The target was a hydrolase from Eubacteriales, possibly a single domain of a larger protein. The site spanned several helices and nearby loops, mixing aromatic and aliphatic side chains with charged ones.

Target sequence: MIKAVLFDMDGLMFDTERLWDTLWEPACEALGLRMPEDLDAFYAGGRGLAGVKLNEHIRKFFPQADPQVIVEKIWELAEERFTQGVPCKPGLAELLETLEEKKLPRIVASSSPRALILKNLETTGMARYFDQVVCGADVRHSKPAPDIFLEAARRLGVDIRDCLVLEDSFNGVRAGHAAGAVTVMVPDIAQPNEEIRALYSRCCKDLFEVRQLLLDGQF

Starting minibinder, 65 residues: MEARYLARDEDGKEFVLIYKDGILRLYDAENLDKPLKAVKASEKDYLARIMYWQKVFGWVEVRDI

The two are predicted to dock like this:
């Protein structure tokens, strides 16, 4: 039934928020700051935040510090850490090995810059599973438009209706549905709401579950 | 080496990033005459700098141009 798998990258293959989380403690140590007492509230409340919302979160847990100073220290540390590879989401390697064994075509379809896609694939050791990638520059309209998944299916020579789209984001799920793909949400930060539940075919806890459903022929 | 990117925030405002000659420059897409920021970055590190700016400025998309 399924004849190809189309992978989103950020939040689906790679856990960039986990990389960020690993840098808070070293950054605080370097700045002479104490980590917040309620670490669960700090990490859970901060996942996926950016810009002003990130600064507000930092001010809440570090009321005497300048958020910009902390974020700049984190990024100094991140530059070294990126050369070592972003953490993979659970089950990625196992799923990719299964796709390779089954000779199921797969391709990355990511809004990220091509150089960043290729660097992440190389540093994580996942590049050997992918002959091609589609980036935002390859298509006219970004997610939630279906363009990137339609282009991915075209490059694999597979009907989009026979493709499995793996996504973690609302806009990604909207794009996969609009493309007519079998769309599976694997939540990272955002959890399904009423709208999104009407759009995906399945919601899986992780890529191990995706792998198992594939093995069982349940797509 | 030269590389160019378009970034967009959640309000739809667009920015241009240009990496050239060891410097990563950020522009308002409507004003390419004067950078908003410029930082020195090696070819190894400039992508990490883009990810930093994406996080700090809250960009929802960064793509090649």
């Amino acid at each position: 039934m399924i004849k190809a798998v189309l992978f989103d990258m950020d939040g689906l293959m790679f856990d960039t928020e986990r990389l960020w989380d690993t840098l808070w403690e070293p950054a605080c140590e370097a700045l002479g700051l104490r980590m917040p007492e309620d670490l669960d509230a700090f990490y859970a409340g901060g996942r996926g935040l950016a810009g002003v919302k990130l600064n507000e979160h930092i001010r809440k847990f570090f009321p005497q510090a300048d958020p910009q100073v902390i974020v700049e220290k984190i990024w100094e540390l991140a530059e070294e850490r990126f050369t070592q590879g972003v953490p993979c989401k659970p089950g990625l390697a196992e799923l990719l090995e299964t796709l390779e064994e089954k000779k199921l075509p797969r391709i990355v379809a990511s809004s990220s810059p091509r150089a960043l896609i290729l660097k992440n694939l190389e540093t994580t050791g996942m590049a050997r599973y992918f002959d091609q990638v589609v980036c935002g520059a390859d298509v006219r309209h970004s997610k939630p438009a279906p363009d990137i998944f339609l282009e991915a299916a075209r490059r694999l020579g597979v009907d989009i209706r026979d493709c499995l789209v793996l996504e973690d984001s609302f806009n990604g799920v909207r794009a996969g549905h609009a493309a007519g793909a079998v769309t599976v949400m694997v939540p990272d930060i955002a959890q399904p709401n009423e709208e999104i539940r009407a759009l995906y075919s399945r919601c899986c806890k992780d890529l191990f579950e995706v792998r198992q459903l594939l093995l069982d022929g349940q797509f | 080496m030269e590389a160019r990117y378009l970034a967009r925030d959640e309000d739809g405002k667009e920015f241009v990033l240009i990496y050239k000659d060891g410097i990563l420059r950020l522009y308002d897409a409507e004003n390419l005459d004067k950078p908003l920021k410029a930082v020195k970055a090696s070819e190894k590190d400039y992508l990490a700098r883009i990810m930093y700016w994406q996080k700090v400025f809250g960009w929802v998309e960064v793509r090649d141009i």

All structures were computed, as was every verdict on whether a mutation helped, hurt or preserved binding; nothing was measured. Each candidate was built on the best design so far, the baseline, and compared with it.

Of the starting design and its Y52F variant, the better predicted binder was the variant, which became the baseline. In the binder's helix, Tyr52 had touched target Val71 and Trp75 and hydrogen-bonded to Glu72. Phe52 gave up that bond but also reached target Trp20, suggesting that these nonpolar surroundings preferred a plain ring.

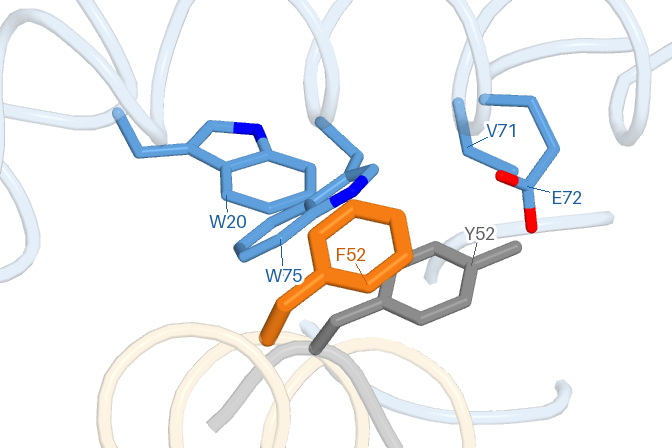
Y52F is shown with the old side chain gray, the new one orange, and target Trp20, Val71, Glu72 and Trp75 blue. Throughout, dashed lines are the polar contacts of just the one model drawn; some don't hold up in repeat predictions, and the text doesn't count them.

Introduced into a binder loop, D45T improved the predicted affinity and was kept. Asp45 had placed a negative charge beside target Glu79. Threonine hydrogen-bonded to that glutamate instead, probably turning a repulsion into an attraction.

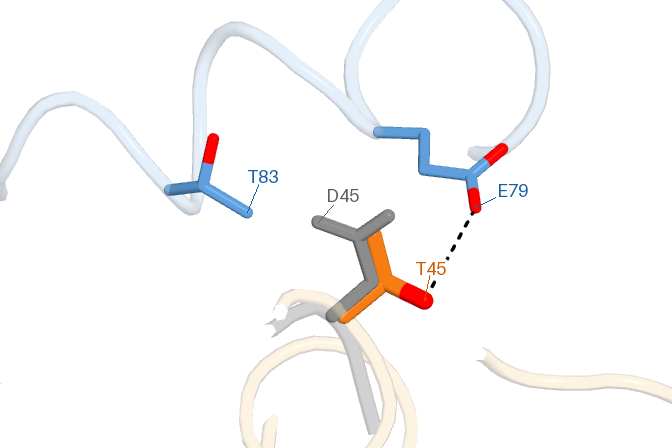
D45T is shown with target Glu79 and Thr83.

The R49Y/K55S candidate was predicted to bind worse than the baseline and was dropped. In the helix, Tyr49 traded arginine's salt bridge to target Glu72 for a hydrogen bond to Glu79. Binder Lys55 had formed a salt bridge with target Glu17, lain against Trp20 and Leu54, and bonded to the Leu49 backbone; the short serine managed only a hydrogen bond to Glu17. The binder also shifted, and neither mutation could be blamed alone.

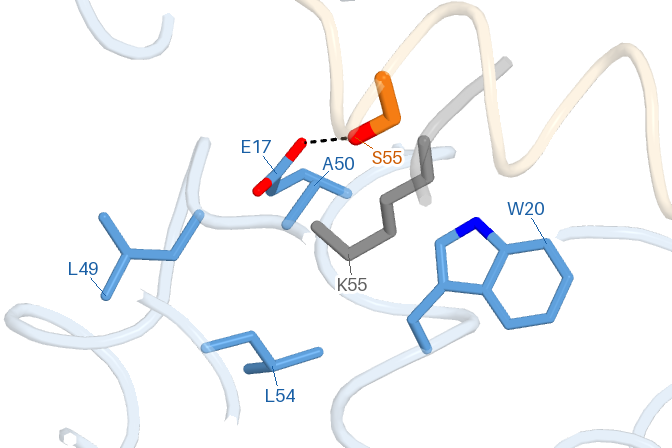
K55S is shown with target Glu17, Trp20, Leu49 and Leu54.

The F52R/F57I mutant was expected to bind far less avidly than the baseline and was discarded. Binder Phe52 had nestled among target Trp20, Val71, Trp75 and Phe82, while Phe57, further along the helix, only grazed target Gly51. The mutant could not be placed reliably, leaving its contacts unknown. Burying arginine's charge was a plausible cause, though it was not tested separately.

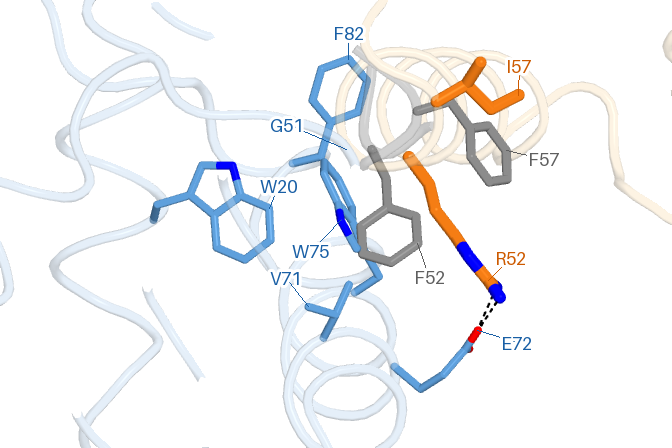
F52R/F57I is shown with target Trp20, Gly51, Val71, Trp75 and Phe82.

Against the baseline, Y5F tied on predicted binding and was not adopted. Either ring on the binder's first strand rested on target Pro113, so the hydroxyl appeared to matter little.

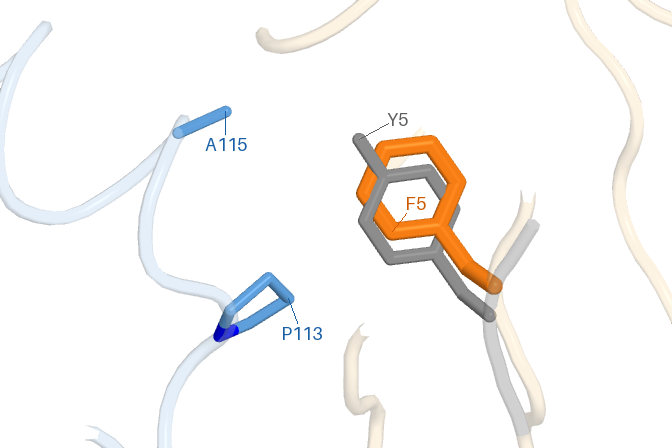
Y5F is shown with target Pro113 and Ala115.

Between the baseline and A48I/R49V, the prediction favored the baseline, which stayed. Binder Ile48 touched target Ala78 and Phe82, where alanine had touched Trp75 and Phe82. Binder Val49 still met target Trp75 but lacked arginine's salt bridge to Glu72. That loss may have mattered, but the two effects were not separated.

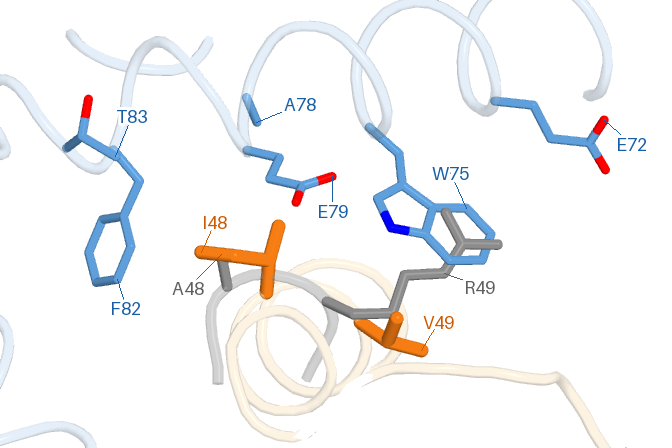
A48I/R49V is shown with target Glu72, Trp75, Ala78 and Phe82.

On the binder's fifth strand, D64E compromised the computed affinity and was left out. Asp64 had fitted against target Pro113 and Ala137 and hydrogen-bonded to the Arg114 backbone. Glutamate merely brushed those residues. Since the charge was unchanged, the extra methylene probably spoiled the geometry.

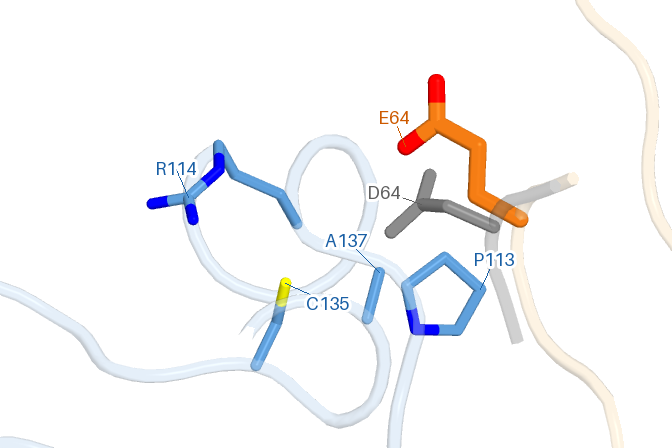
D64E is shown with target Pro113, Arg114 and Ala137.

When Y5F/R49F was compared with the baseline, its modelled binding was judged better, and both mutations were carried forward. Phe5 kept the contact with target Pro113. Phe49 lay against target Trp75 and Glu79, while binder Lys37 took over the salt bridge to target Glu72. Because Y5F alone had tied on this same baseline, R49F most likely supplied the gain.

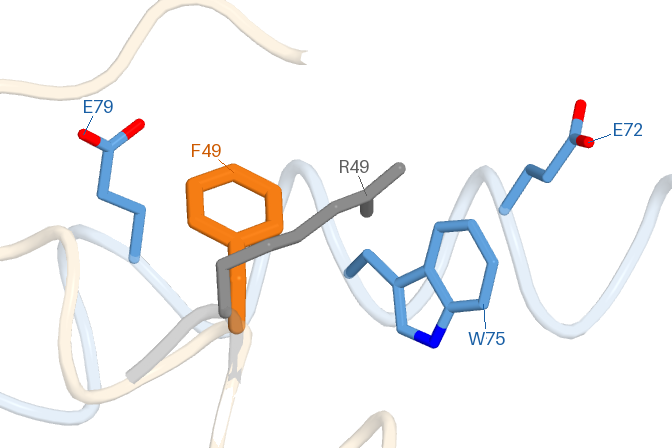
R49F is shown with target Glu72, Trp75 and Glu79.

The F49I mutant was expected to bind less tightly, so phenylalanine stayed. Where the ring had met target Trp75 and Glu79, isoleucine found no lasting contact, and binder Lys37 lost its salt bridge. Hydrophobicity apparently was not enough without the ring's reach and flat face.

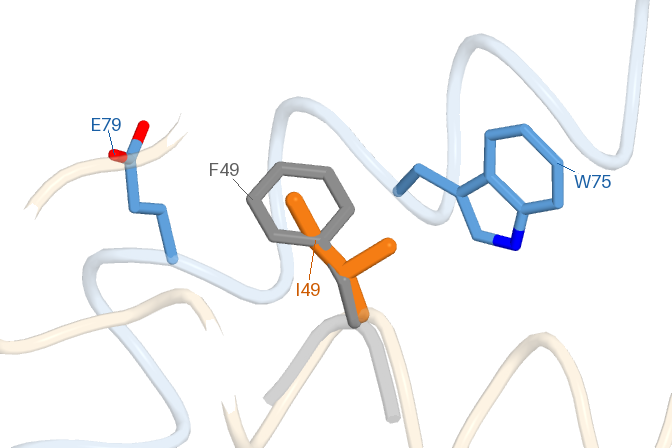
F49I is shown with target Trp75 and Glu79.

K44N/M51F lost to the baseline on predicted binding and was set aside. Binder loop residue 44 was marginal to the interface as either lysine or asparagine. In the helix, Phe51 retained methionine's contacts with target Thr16, Phe82 and Val86 and added Leu19 and Leu116, while binder Asp64 lost some contact with target Arg114. These changes did not clearly explain the result.

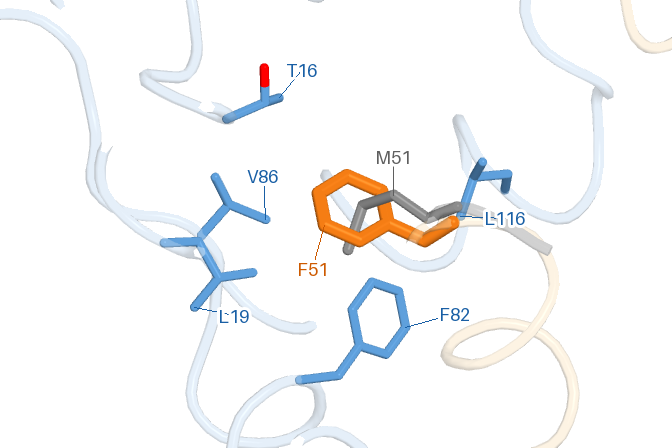
M51F is shown with target Thr16, Leu19, Phe82, Val86 and Leu116.

Of the baseline and the A48Y variant, the stronger predicted binder was the variant, and it took over. This helix alanine had reached only target Phe82. Tyrosine extended to Leu19, Gly85, Leu116 and Lys119 as well, and hydrogen-bonded to Asn120. It seemed to fill unused space on the target, with nonpolar walls for its ring and a polar partner for its hydroxyl.

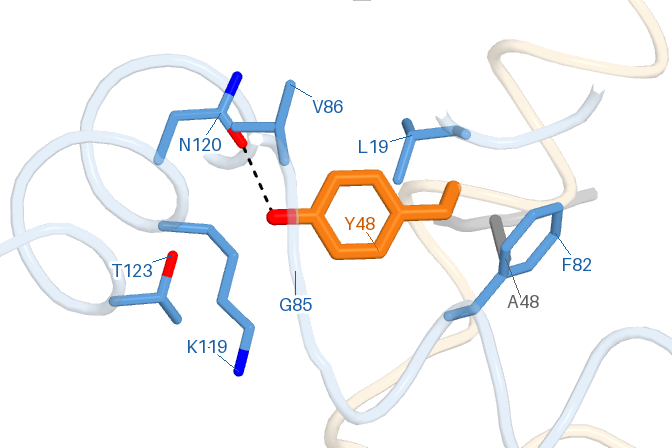
A48Y is shown with target Leu19, Phe82, Gly85, Lys119 and Asn120.

Placed in the loop before the binder's helix, K44D raised the computed affinity and was retained. Lys44 had made a backbone hydrogen bond to target Lys119, whereas aspartate formed a salt bridge with it. Swapping a like charge for an opposite one probably explained the gain. Binder Tyr48 also picked up a hydrogen bond to target Thr123.

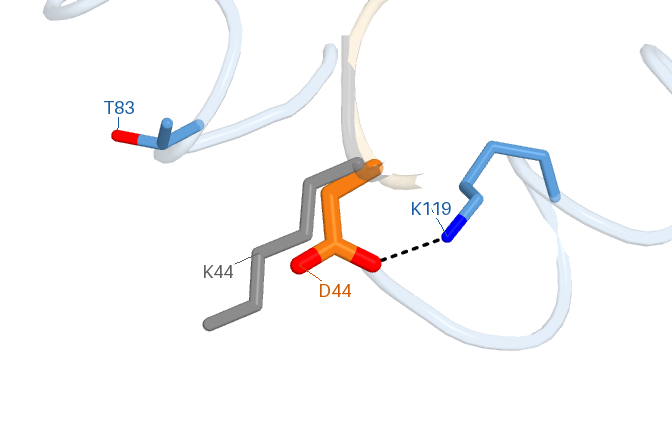
K44D is shown with target Thr83 and Lys119.

The W53L candidate's modelled binding was judged worse than the baseline's, so tryptophan remained. Both side chains touched target Trp75 from the binder's helix, and binder Tyr48 lost its bond to target Thr123. The smaller leucine may have covered Trp75 less well, but the contacts gave no firm answer.

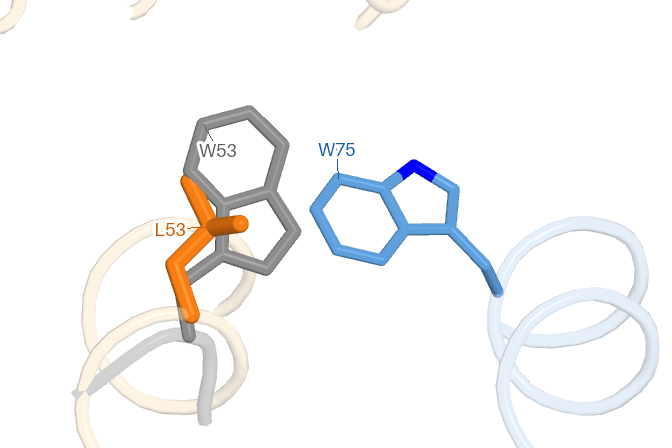
W53L is shown with target Trp75.

The F49V mutant was expected to bind far more weakly and was rejected. In this baseline, Phe49 spanned target Trp75, Ala78 and Phe82, while valine reached only Trp75. Binder Ser42 also lost its hydrogen bonds to target Glu79. As with isoleucine, a beta-branched side chain seemed a poor substitute for the ring, and such residues are generally less suited to helices.

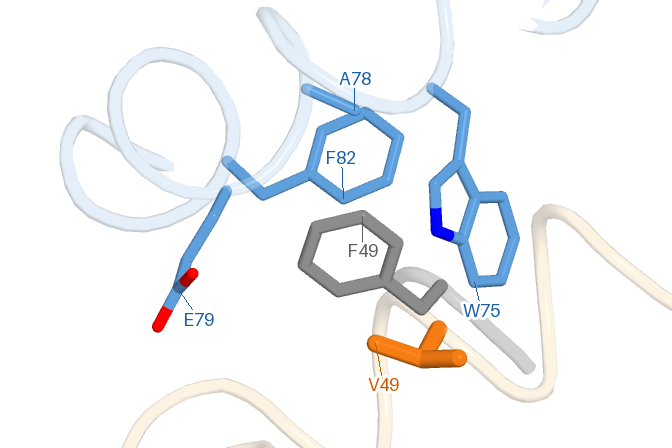
F49V is shown with target Trp75, Ala78, Glu79 and Phe82.

Against the baseline, L47N/D64E lost heavily on predicted binding and went no further. Leu47, in the binder's helix, had leaned on target Ala115, Leu116 and Lys119; the polar asparagine kept only Leu116. Glu64 made no stable contact, forfeiting aspartate's bonds to the backbone of target Arg114 and Ala115. D64E alone had cost less, hinting that L47N added harm, though that comparison used an earlier baseline.

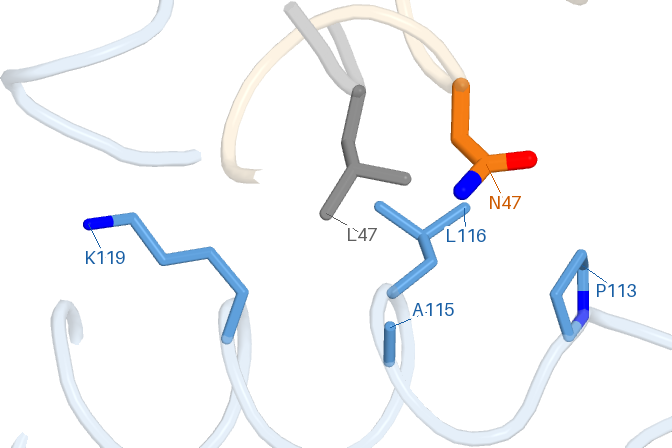
L47N is shown with target Ala115, Leu116 and Lys119.

Between D64M and the baseline, the better predicted binder was the baseline, which stood. Methionine could not replace aspartate's hydrogen bonds to the target backbone and settled nowhere on the surface. Binder Phe5 also came away from target Pro113 and Ala115, suggesting that Asp64 helped hold the binder's sheet in place.

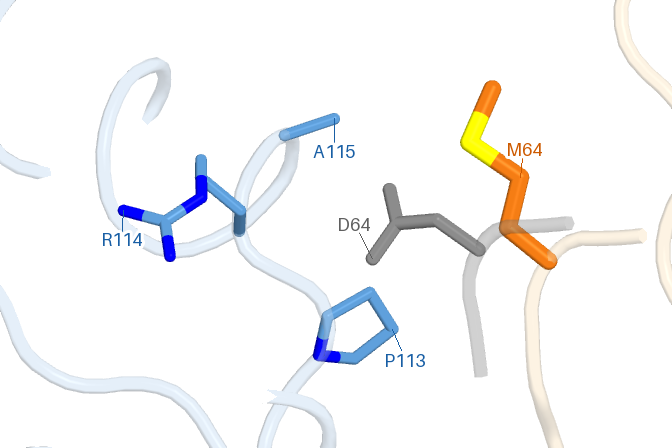
D64M is shown with target Pro113, Arg114 and Ala115.

Introduced together, S42N/V56H severely compromised the predicted affinity, and neither was kept. Ser42, in a binder loop, had hydrogen-bonded to target Glu79, which asparagine hardly reached. In the helix, His56 kept valine's contacts with target Val71 and Trp75 and made a backbone hydrogen bond with Gly51, but lost Trp20. The missing bonds to Glu79, the larger polar ring in a nonpolar spot, or both could have been responsible.

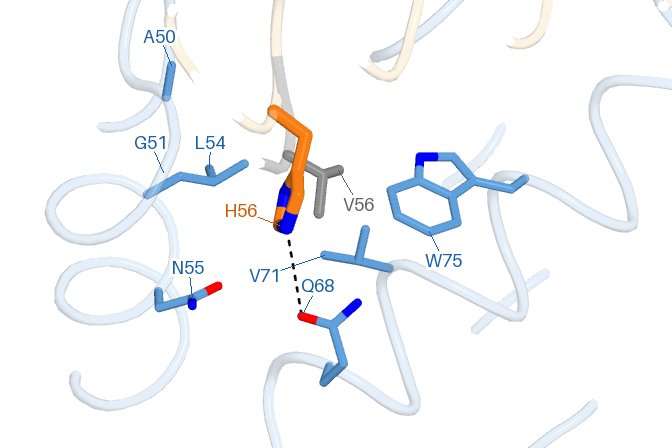
V56H is shown with target Gly51, Leu54, Val71 and Trp75.

Set against the baseline, F5M was computed to bind worse and was not taken up. Phe5 had covered target Pro113 and Ala115, while methionine met only Pro113. Binder Asp64 also lost its bond to the target's Ala115 backbone, so a rigid ring here may have supported the aspartate.

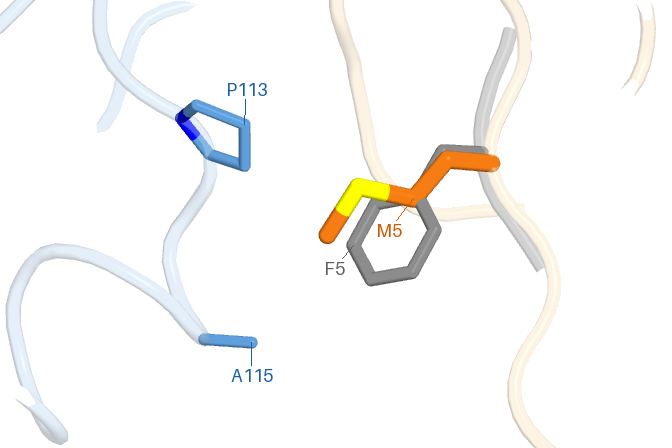
F5M is shown with target Pro113 and Ala115.

The best design overall carried Y5F/K44D/D45T/A48Y/R49F/Y52F. It was predicted to bind far better than the start, with a confidently modelled interface.

Final sequence: MEARFLARDEDGKEFVLIYKDGILRLYDAENLDKPLKAVKASEDTYLYFIMFWQKVFGWVEVRDI

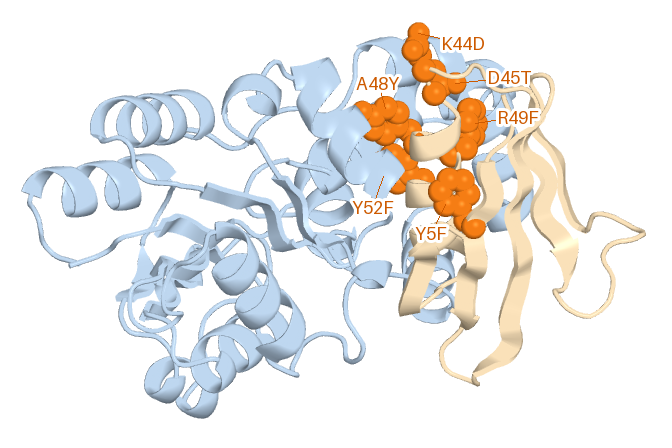
The whole final complex is shown with the target pale blue, the binder pale orange, and side chains that differ from the start as orange spheres.

For this target, the predictions favored an aromatic-rich binder helix laid across target Trp20, Trp75 and Phe82. That meant phenylalanine at binder positions 49 and 52, tryptophan at 53, and a tyrosine at 48 able to hydrogen-bond to target Asn120 and Thr123. Binder Leu47, Met51, Lys55 and Val56 completed this face, with the lysine pairing with target Glu17, although these were only changed in double mutants.

Around the helix, they favored matched polar groups: binder Asp44 opposite target Lys119, and the small hydroxyl residues Thr45 and, less certainly, Ser42 beside target Glu79. Near target Pro113, the binder's sheet did best with phenylalanine or tyrosine at 5 and the short aspartate at 64. The choices to avoid in the binder were like charges facing the target at 44 or 45, branched aliphatics at 49 or 53, methionine at 5, longer side chains at 64 and, probably, a buried charge at 52.